Student: The target is a winged helix-turn-helix transcriptional regulator from Bacillota.

Target sequence: MAELLEVLRSLADETRYKLIKLLLQYDYCVSALAKKLNISESAVSQQLKVLRQAGLIKGDKRGYYTHYYVERQLLQQAAQDLEQLAHLAPRSTACPHPNKGSCRCERREKDE

Starting minibinder: SLRRVRRMTRRQLRIARRVIRRVGRRSRRRIRRIIREYEELLEFVIEAEQNGEDDEDTEMIFADAAMAMFRRVLA

The predicted pose of the binder on its target:
Amino acid sequence: MAELLEVLRSLADETRYKLIKLLLQYDYCVSALAKKLNISESAVSQQLKVLRQAGLIKGDKRGYYTHYYVERQLLQQAAQDLEQLAHLAPRSTACPHPNKGSCRCERREKDE
Amino acid sequence: SLRRVRRMTRRQLRIARRVIRRVGRRSRRRIRRIIREYEELLEFVIEAEQNGEDDEDTEMIFADAAMAMFRRVLA
């Protein structure tokens, strides 16, 4: 699914992964995230942009502060897509190569 | 727009640069750090503008960061 690759791409960073973990626990503002991660507020904002572009987070303006939160449904869908990928059944069809003696396709059939 | 955020960030940066000249040694170190963060934010905003990433969500995220820095300058 195209959304799976977008989610995985956005999470493929240590800082963004830590941000997501924090935001799954509380809907923090930029200043709080910067303190918890010991990085600048500008660095947080850059990473939030990437997460927002992937649709993983949204902002909720509460008075003078915007609080960010995670779209859990998108994460849950990605987890389901990965689970389906991990359970893809091997094909039983023999390898189409003319000289099957060196082909390794049959080994996977035995493991299934 | 990101153009609006760029102008706002530049204005707040100019204010911070004036404030640092009027504060004591302890506050000067704090304000100097905020100035470096403004310069970094400005680079991110300019880059996003050049990349055509000028949308409402990107604008909000960068503006929030600028305002957070400004509140620290005024504290």

Tutor: All structures here are modelled, and the effects on binding are computed from them rather than measured.

Student: What does the first step, E37D, do?

Tutor: Glu37, in binder helix 2, rests against target Ser40 and hydrogen-bonds to the backbone of target Glu41, close to that residue's negative charge. The substitution is predicted to improve binding, so this design becomes the reference, the one to build on and compare against. Asp37 keeps the backbone bond and adds bonds to the backbone and side chain of target Ser42, while binder Arg71 loses one to the backbone of target Tyr64. The like charges remain close, so the gain probably comes from better hydrogen-bond geometry.

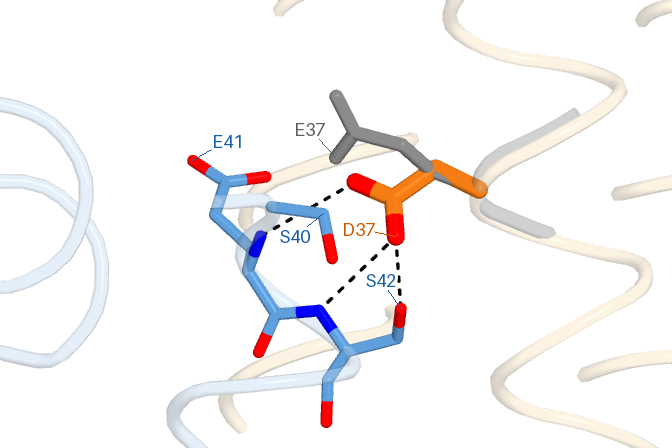
E37D beside target Ser40, Glu41 and Ser42, with the old side chain gray, the new one orange and target residues blue. Here and below, any dashes link polar atoms that lie close in one sampled model; the discussion ignores those that don't recur across predictions.

Student: And E40D/L41Q/R72N?

Tutor: In helix 2, Glu40 hydrogen-bonds to target Ser40 and Ser42, and Leu41 lies against that same Ser42. In helix 3, Arg72 forms a salt bridge with target Glu41. The combination is superior by the score and becomes the reference. Asp40 only grazes target Ser42, Gln41 adds a hydrogen bond to target Ser45, and Asn72 hydrogen-bonds to target Glu41. Binder Asp37 also gains a bond to target Ser40. This network may suit the serine-rich surface, but no single substitution can take the credit.

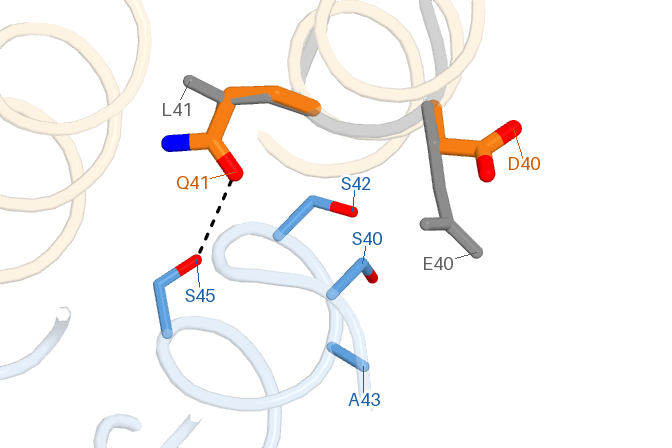
E40D/L41Q with target Ser40, Ser42, Ala43 and Ser45.

Student: What about M69P?

Tutor: Met69, in helix 3, lies against target Glu41 and Ser42. Proline is predicted to impair binding severely, and the reference stays. No reliable bound arrangement emerges, so the new contacts are unknown. Proline lacks both methionine's reach and the backbone NH that a helix uses, so it may remove a contact and distort the helix too.

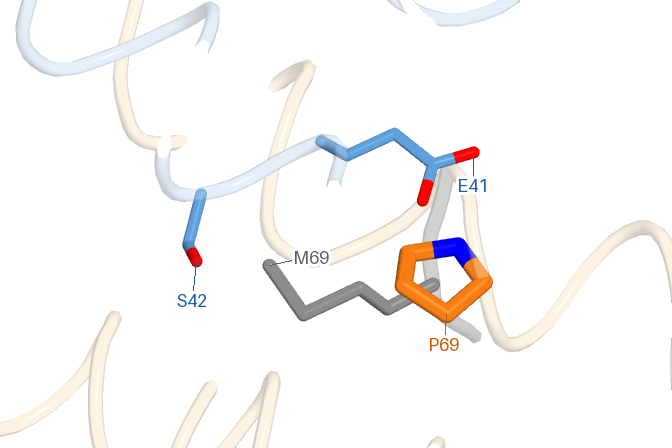
M69P with target Glu41 and Ser42.

Student: How does I61N fare?

Tutor: Ile61, in helix 3, nestles among target Ser45, Leu48, Arg52 and Tyr68. The variant is predicted to bind far worse and is dropped. Its placement on the target is uncertain, but a polar amide is probably a poor replacement for hydrocarbon beside a leucine and an aromatic ring.

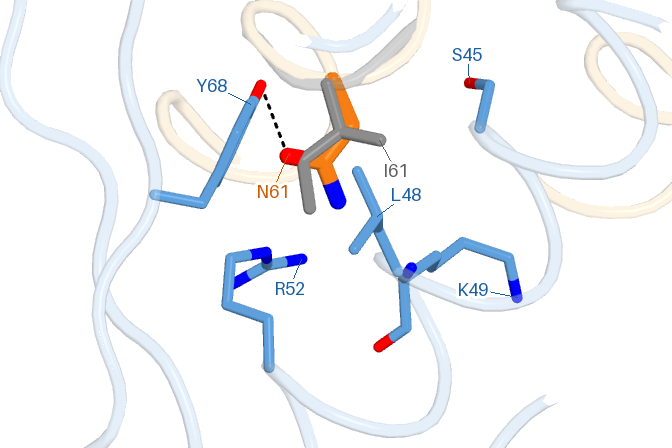
I61N among target Ser45, Leu48, Lys49, Arg52 and Tyr68.

Student: What happens with F44Q/D57W/D64Y?

Tutor: Phe44, in helix 2, contacts target Ser42 and Gln46. In helix 3, Asp57 makes a salt bridge with target Arg52, and Asp64 hydrogen-bonds to target Thr66 and Tyr68. By the score this design is far inferior, so it is not kept. The model cannot place it with confidence. Replacing two small acids with bulky aromatics could break polar pairings and crowd the interface, though losing Phe44 may matter as well.

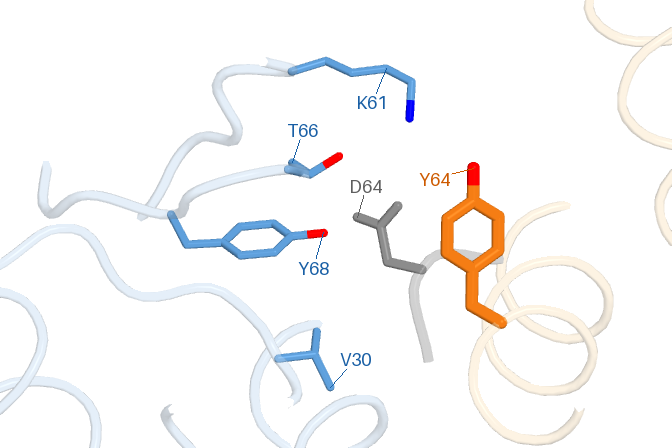
D64Y, laid onto the earlier design's pose, with target Val30, Lys61, Thr66 and Tyr68.

Student: What does I61L give?

Tutor: Ile61 again starts among target Ser45, Leu48, Arg52 and Tyr68. Leucine is predicted to impair binding greatly, so isoleucine stays. Leu61 still meets target Leu48, Arg52 and Tyr68, but trades Ser45 for Lys49. The two side chains are isomers, which suggests that shape matters here beyond hydrophobicity, although this small shift hardly explains so large a drop.

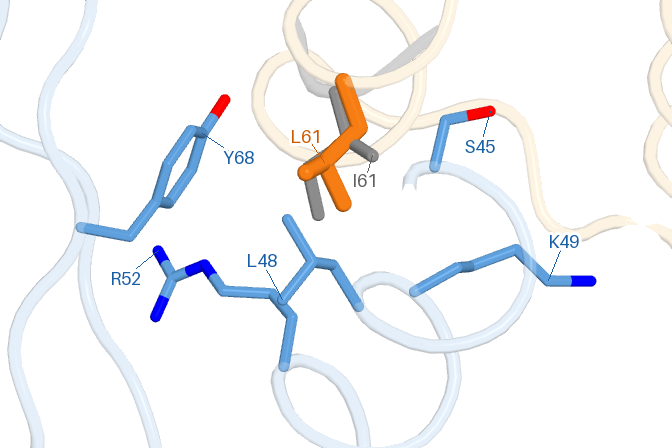
I61L with target Ser45, Leu48, Lys49, Arg52 and Tyr68.

Student: And R71P?

Tutor: Arg71, late in helix 3, leans on target Tyr64 and Tyr65. The variant is predicted to bind much worse and is set aside. Pro71 has no consistent contact with the target, and binder Asn72 loses its bond to target Glu41. That loss next door suggests proline disturbs the end of the helix.

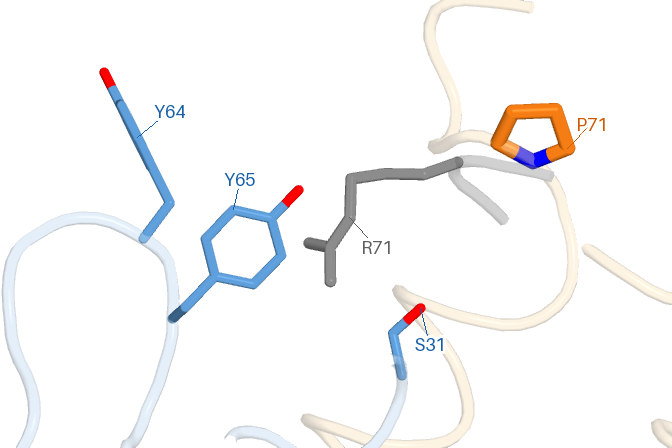
R71P near target Ser31, Tyr64 and Tyr65.

Student: How about Q41L/T58E/D64Q?

Tutor: Gln41 touches target Ser42 and bonds to target Ser45. In helix 3, Thr58 contacts target Lys49, and Asp64 bonds to target Thr66 and Tyr68. Together the substitutions are far inferior by the score, leaving the reference unchanged. There is no trustworthy pose to inspect. Leucine's side chain cannot hydrogen-bond and glutamine lacks aspartate's charge, but either effect is entangled with the change at 58.

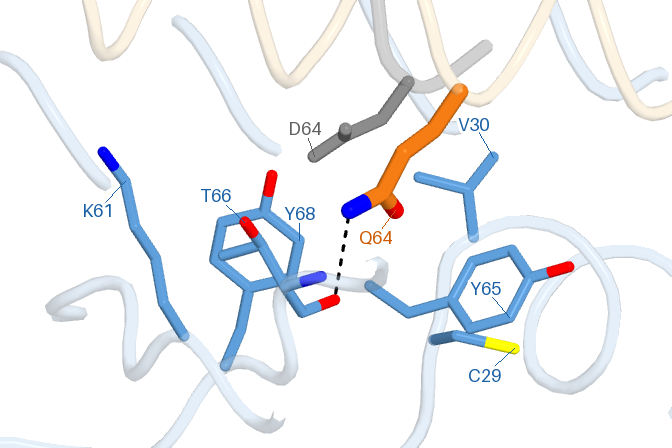
D64Q with target Cys29, Val30, Lys61, Tyr65, Thr66 and Tyr68.

Student: What does D64N do by itself?

Tutor: It replaces the acid that bonds to target Thr66 and Tyr68 with a neutral amide of similar size. This is predicted to impair binding sharply, so Asp64 remains. Asn64 keeps the bond to target Thr66 but loses the one to Tyr68, and binder Met60 slips off target Thr66. A carboxylate is a stronger hydrogen-bond acceptor than an amide, which may be what the tyrosine hydroxyl needs.

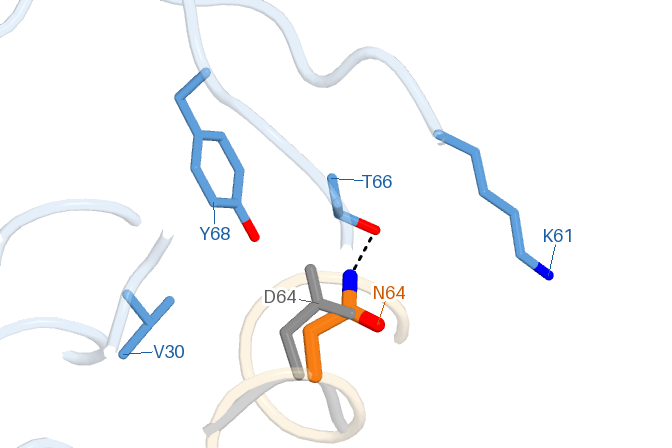
D64N beside target Val30, Lys61, Thr66 and Tyr68.

Student: And M60W?

Tutor: Met60, in helix 3, rests on target Thr66. With tryptophan the design is predicted to bind far worse, and it is discarded. Trp60 contacts target Lys61 instead. The rigid double ring probably cannot settle where the slender, flexible methionine does.

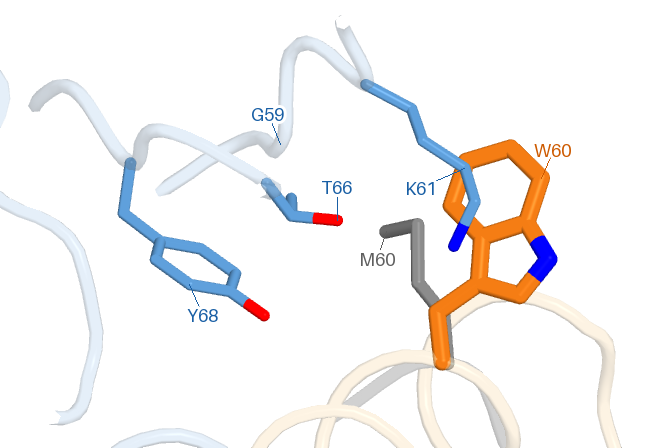
M60W with target Gly59, Lys61, Thr66 and Tyr68.

Student: What comes of Q41H?

Tutor: Gln41 lies against target Ser42 and hydrogen-bonds to target Ser45. Histidine is far inferior by the score, so glutamine is retained. His41 bonds to target Ser42 and gives up Ser45. Binder Met60 gains contact with target Gly59, but binder Asp37 loses a hydrogen bond to target Ser42, and binder Met69 loses touch with that serine. Histidine seems to make its new bonds at the expense of an existing network.

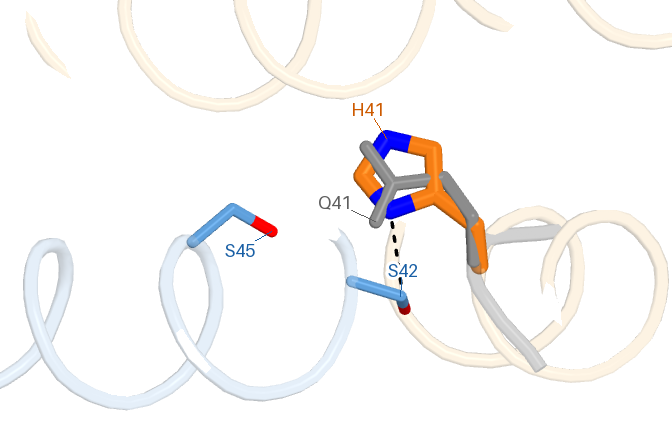
Q41H with target Ser42 and Ser45.

Student: What about M60L/I61D/R71N?

Tutor: All lie in helix 3: Met60 touches target Thr66, Ile61 sits in the patch around target Leu48, and Arg71 meets target Tyr64 and Tyr65. This step is predicted to impair binding heavily and is not carried forward. No dependable complex results. Putting a charge against target Leu48 is a plausible cause, given the other substitutions at 61, but it is not isolated here.

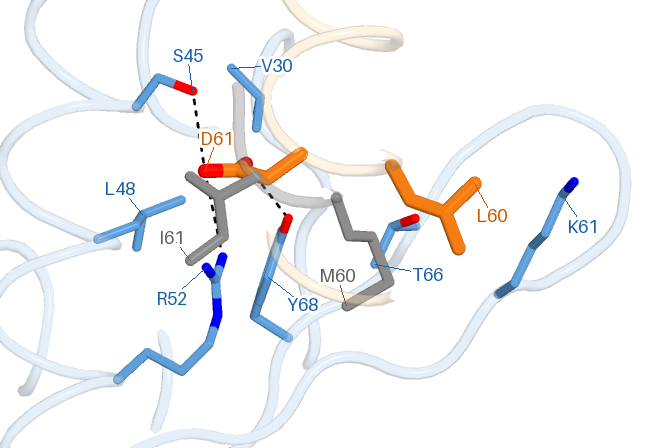
M60L/I61D with target Val30, Ser45, Leu48, Arg52, Lys61, Thr66 and Tyr68.

Student: How does D57V turn out?

Tutor: Asp57 lies against target Arg52 and forms a salt bridge with it. The valine variant is predicted to bind much worse, and the reference holds. Its binding mode is unresolved, but valine cannot pair with a positive charge, so losing the salt bridge is the likely reason.

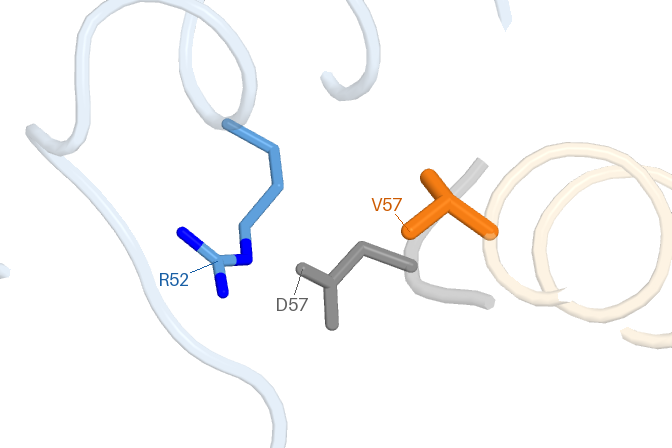
D57V, laid onto the earlier design's pose, with target Arg52.

Student: And R71M?

Tutor: Arg71 contacts target Tyr64 and Tyr65. Methionine is about equal by the score, so the reference keeps arginine. Met71 still touches target Tyr64, though no longer Tyr65. The positive charge therefore looks dispensable. Comparison with proline suggests that a long, helix-compatible side chain is enough.

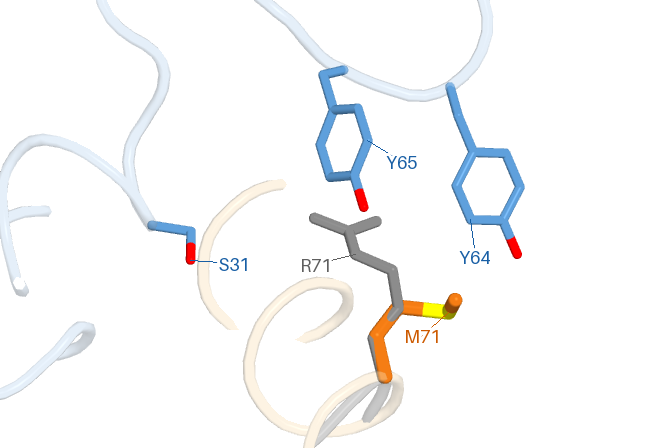
R71M near target Ser31, Tyr64 and Tyr65.

Student: What does A68V do?

Tutor: Binder Ala68, in helix 3, only brushes target Ser31 and Glu41. Valine is predicted to bind worse and is not adopted. Val68 makes fuller contact with both, binder Glu53 settles against target Lys49 and Gln53, and binder Thr58 bonds to target Gln53. However, binder Asn72 loses its bond to target Glu41. That loss, or valine's poorer fit in a helix, may outweigh the added contacts.

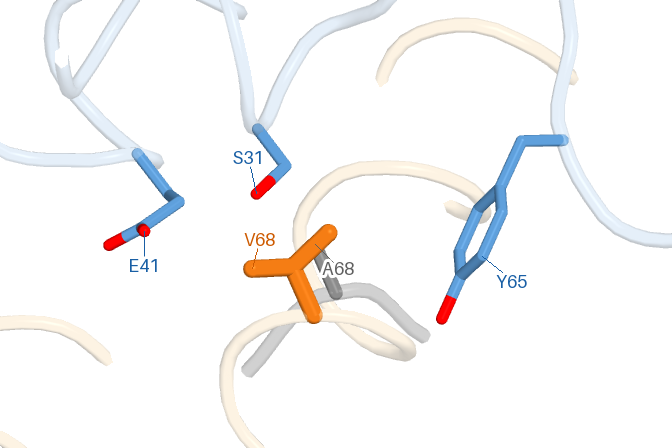
A68V with target Ser31, Glu41 and Tyr65.

Student: What does A68H do?

Tutor: It replaces the same alanine, just within reach of target Ser31 and Glu41. Histidine is predicted to improve binding, and this becomes the reference. His68 lies against target Cys29, Val30, Ser31 and Tyr65. Binder Met67 gains contact with target Tyr64, and binder Met69 gains a backbone hydrogen bond with target Glu41, which binder Ala65 stops touching. Binder Asp64 shifts its bond from the side chain of target Thr66 to the backbone. The ring probably helps by covering a patch that alanine and valine are too short to span.

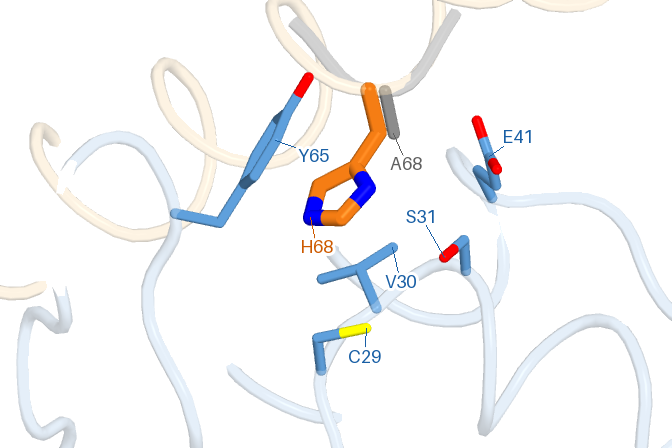
A68H with target Cys29, Val30, Ser31, Glu41 and Tyr65.

Student: How about D40E/I61A/H68A?

Tutor: Asp40 scarcely meets target Ser42, Ile61 fills the site around target Leu48, and His68 covers target Cys29 to Ser31 and Tyr65. The design is far inferior by the score and is dropped. It cannot be positioned reliably. Both alanines remove contact surface. Since binder Glu40 and Ala68 appear in earlier references, I61A is the main suspect, though it is not tested alone.

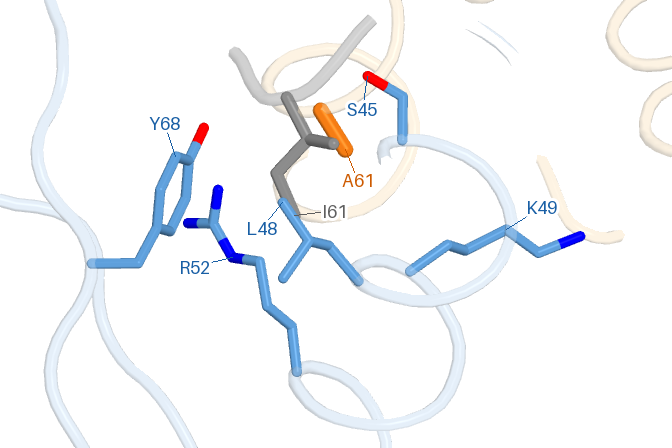
I61A among target Ser45, Leu48, Lys49, Arg52 and Tyr68.

Student: And D37V?

Tutor: Asp37 hydrogen-bonds to target Ser40 and Ser42 and to the target backbone at Glu41 and Ser42. Valine is predicted to impair binding greatly, so aspartate stays. The model offers no convincing pose, but a hydrocarbon side chain can make none of those bonds, which probably costs more than relieving the repulsion from target Glu41 gains.

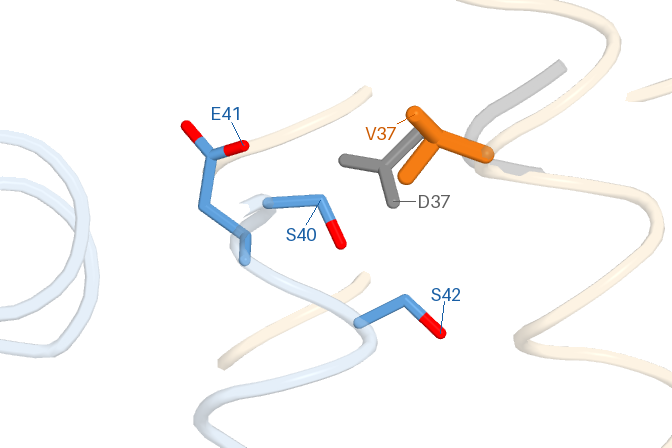
D37V beside target Ser40, Glu41 and Ser42.

Student: Which design is best overall?

Tutor: The one carrying E37D/E40D/L41Q/A68H/R72N. It is predicted to bind far better than the start, and its interface is modelled with confidence.

Final sequence: SLRRVRRMTRRQLRIARRVIRRVGRRSRRRIRRIIRDYEDQLEFVIEAEQNGEDDEDTEMIFADAAMHMFRNVLA

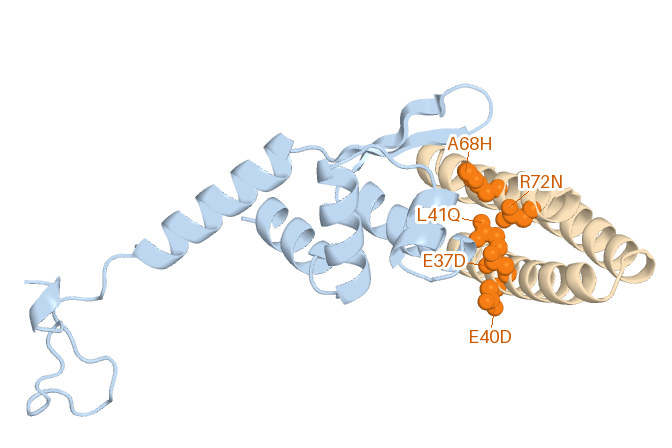
The whole final complex, with the target pale blue, the binder pale orange and side chains that differ from the start as orange spheres.

Student: So what does this target want from a binder?

Tutor: On binder helix 2, the predictions favor precisely placed polar groups: a short acid at 37 for target Ser40 to Ser42, and glutamine at 41 reaching target Ser45.

On helix 3, they favor Asp57 paired with target Arg52, flexible Met60 on target Thr66, Ile61 fitted against target Leu48, and Asp64 bonded to target Tyr68. Further along, they favor His68 over target Cys29 to Ser31 and Tyr65, and a long side chain at 71, where arginine and methionine do about equally well. Binder Phe44, Glu53, Thr58, Phe62, Met67 and Asn72 also make contacts, but none is tested alone, and Met69 is compared only with proline.

The predictions argue against proline in helix 3, removing the acids at 37, 57 or 64, histidine at 41, tryptophan at 60 and valine at 68. They also disfavor swaps as mild as I61L and D64N, so exact shape and charge appear to matter, and any new contact should be weighed against those it displaces.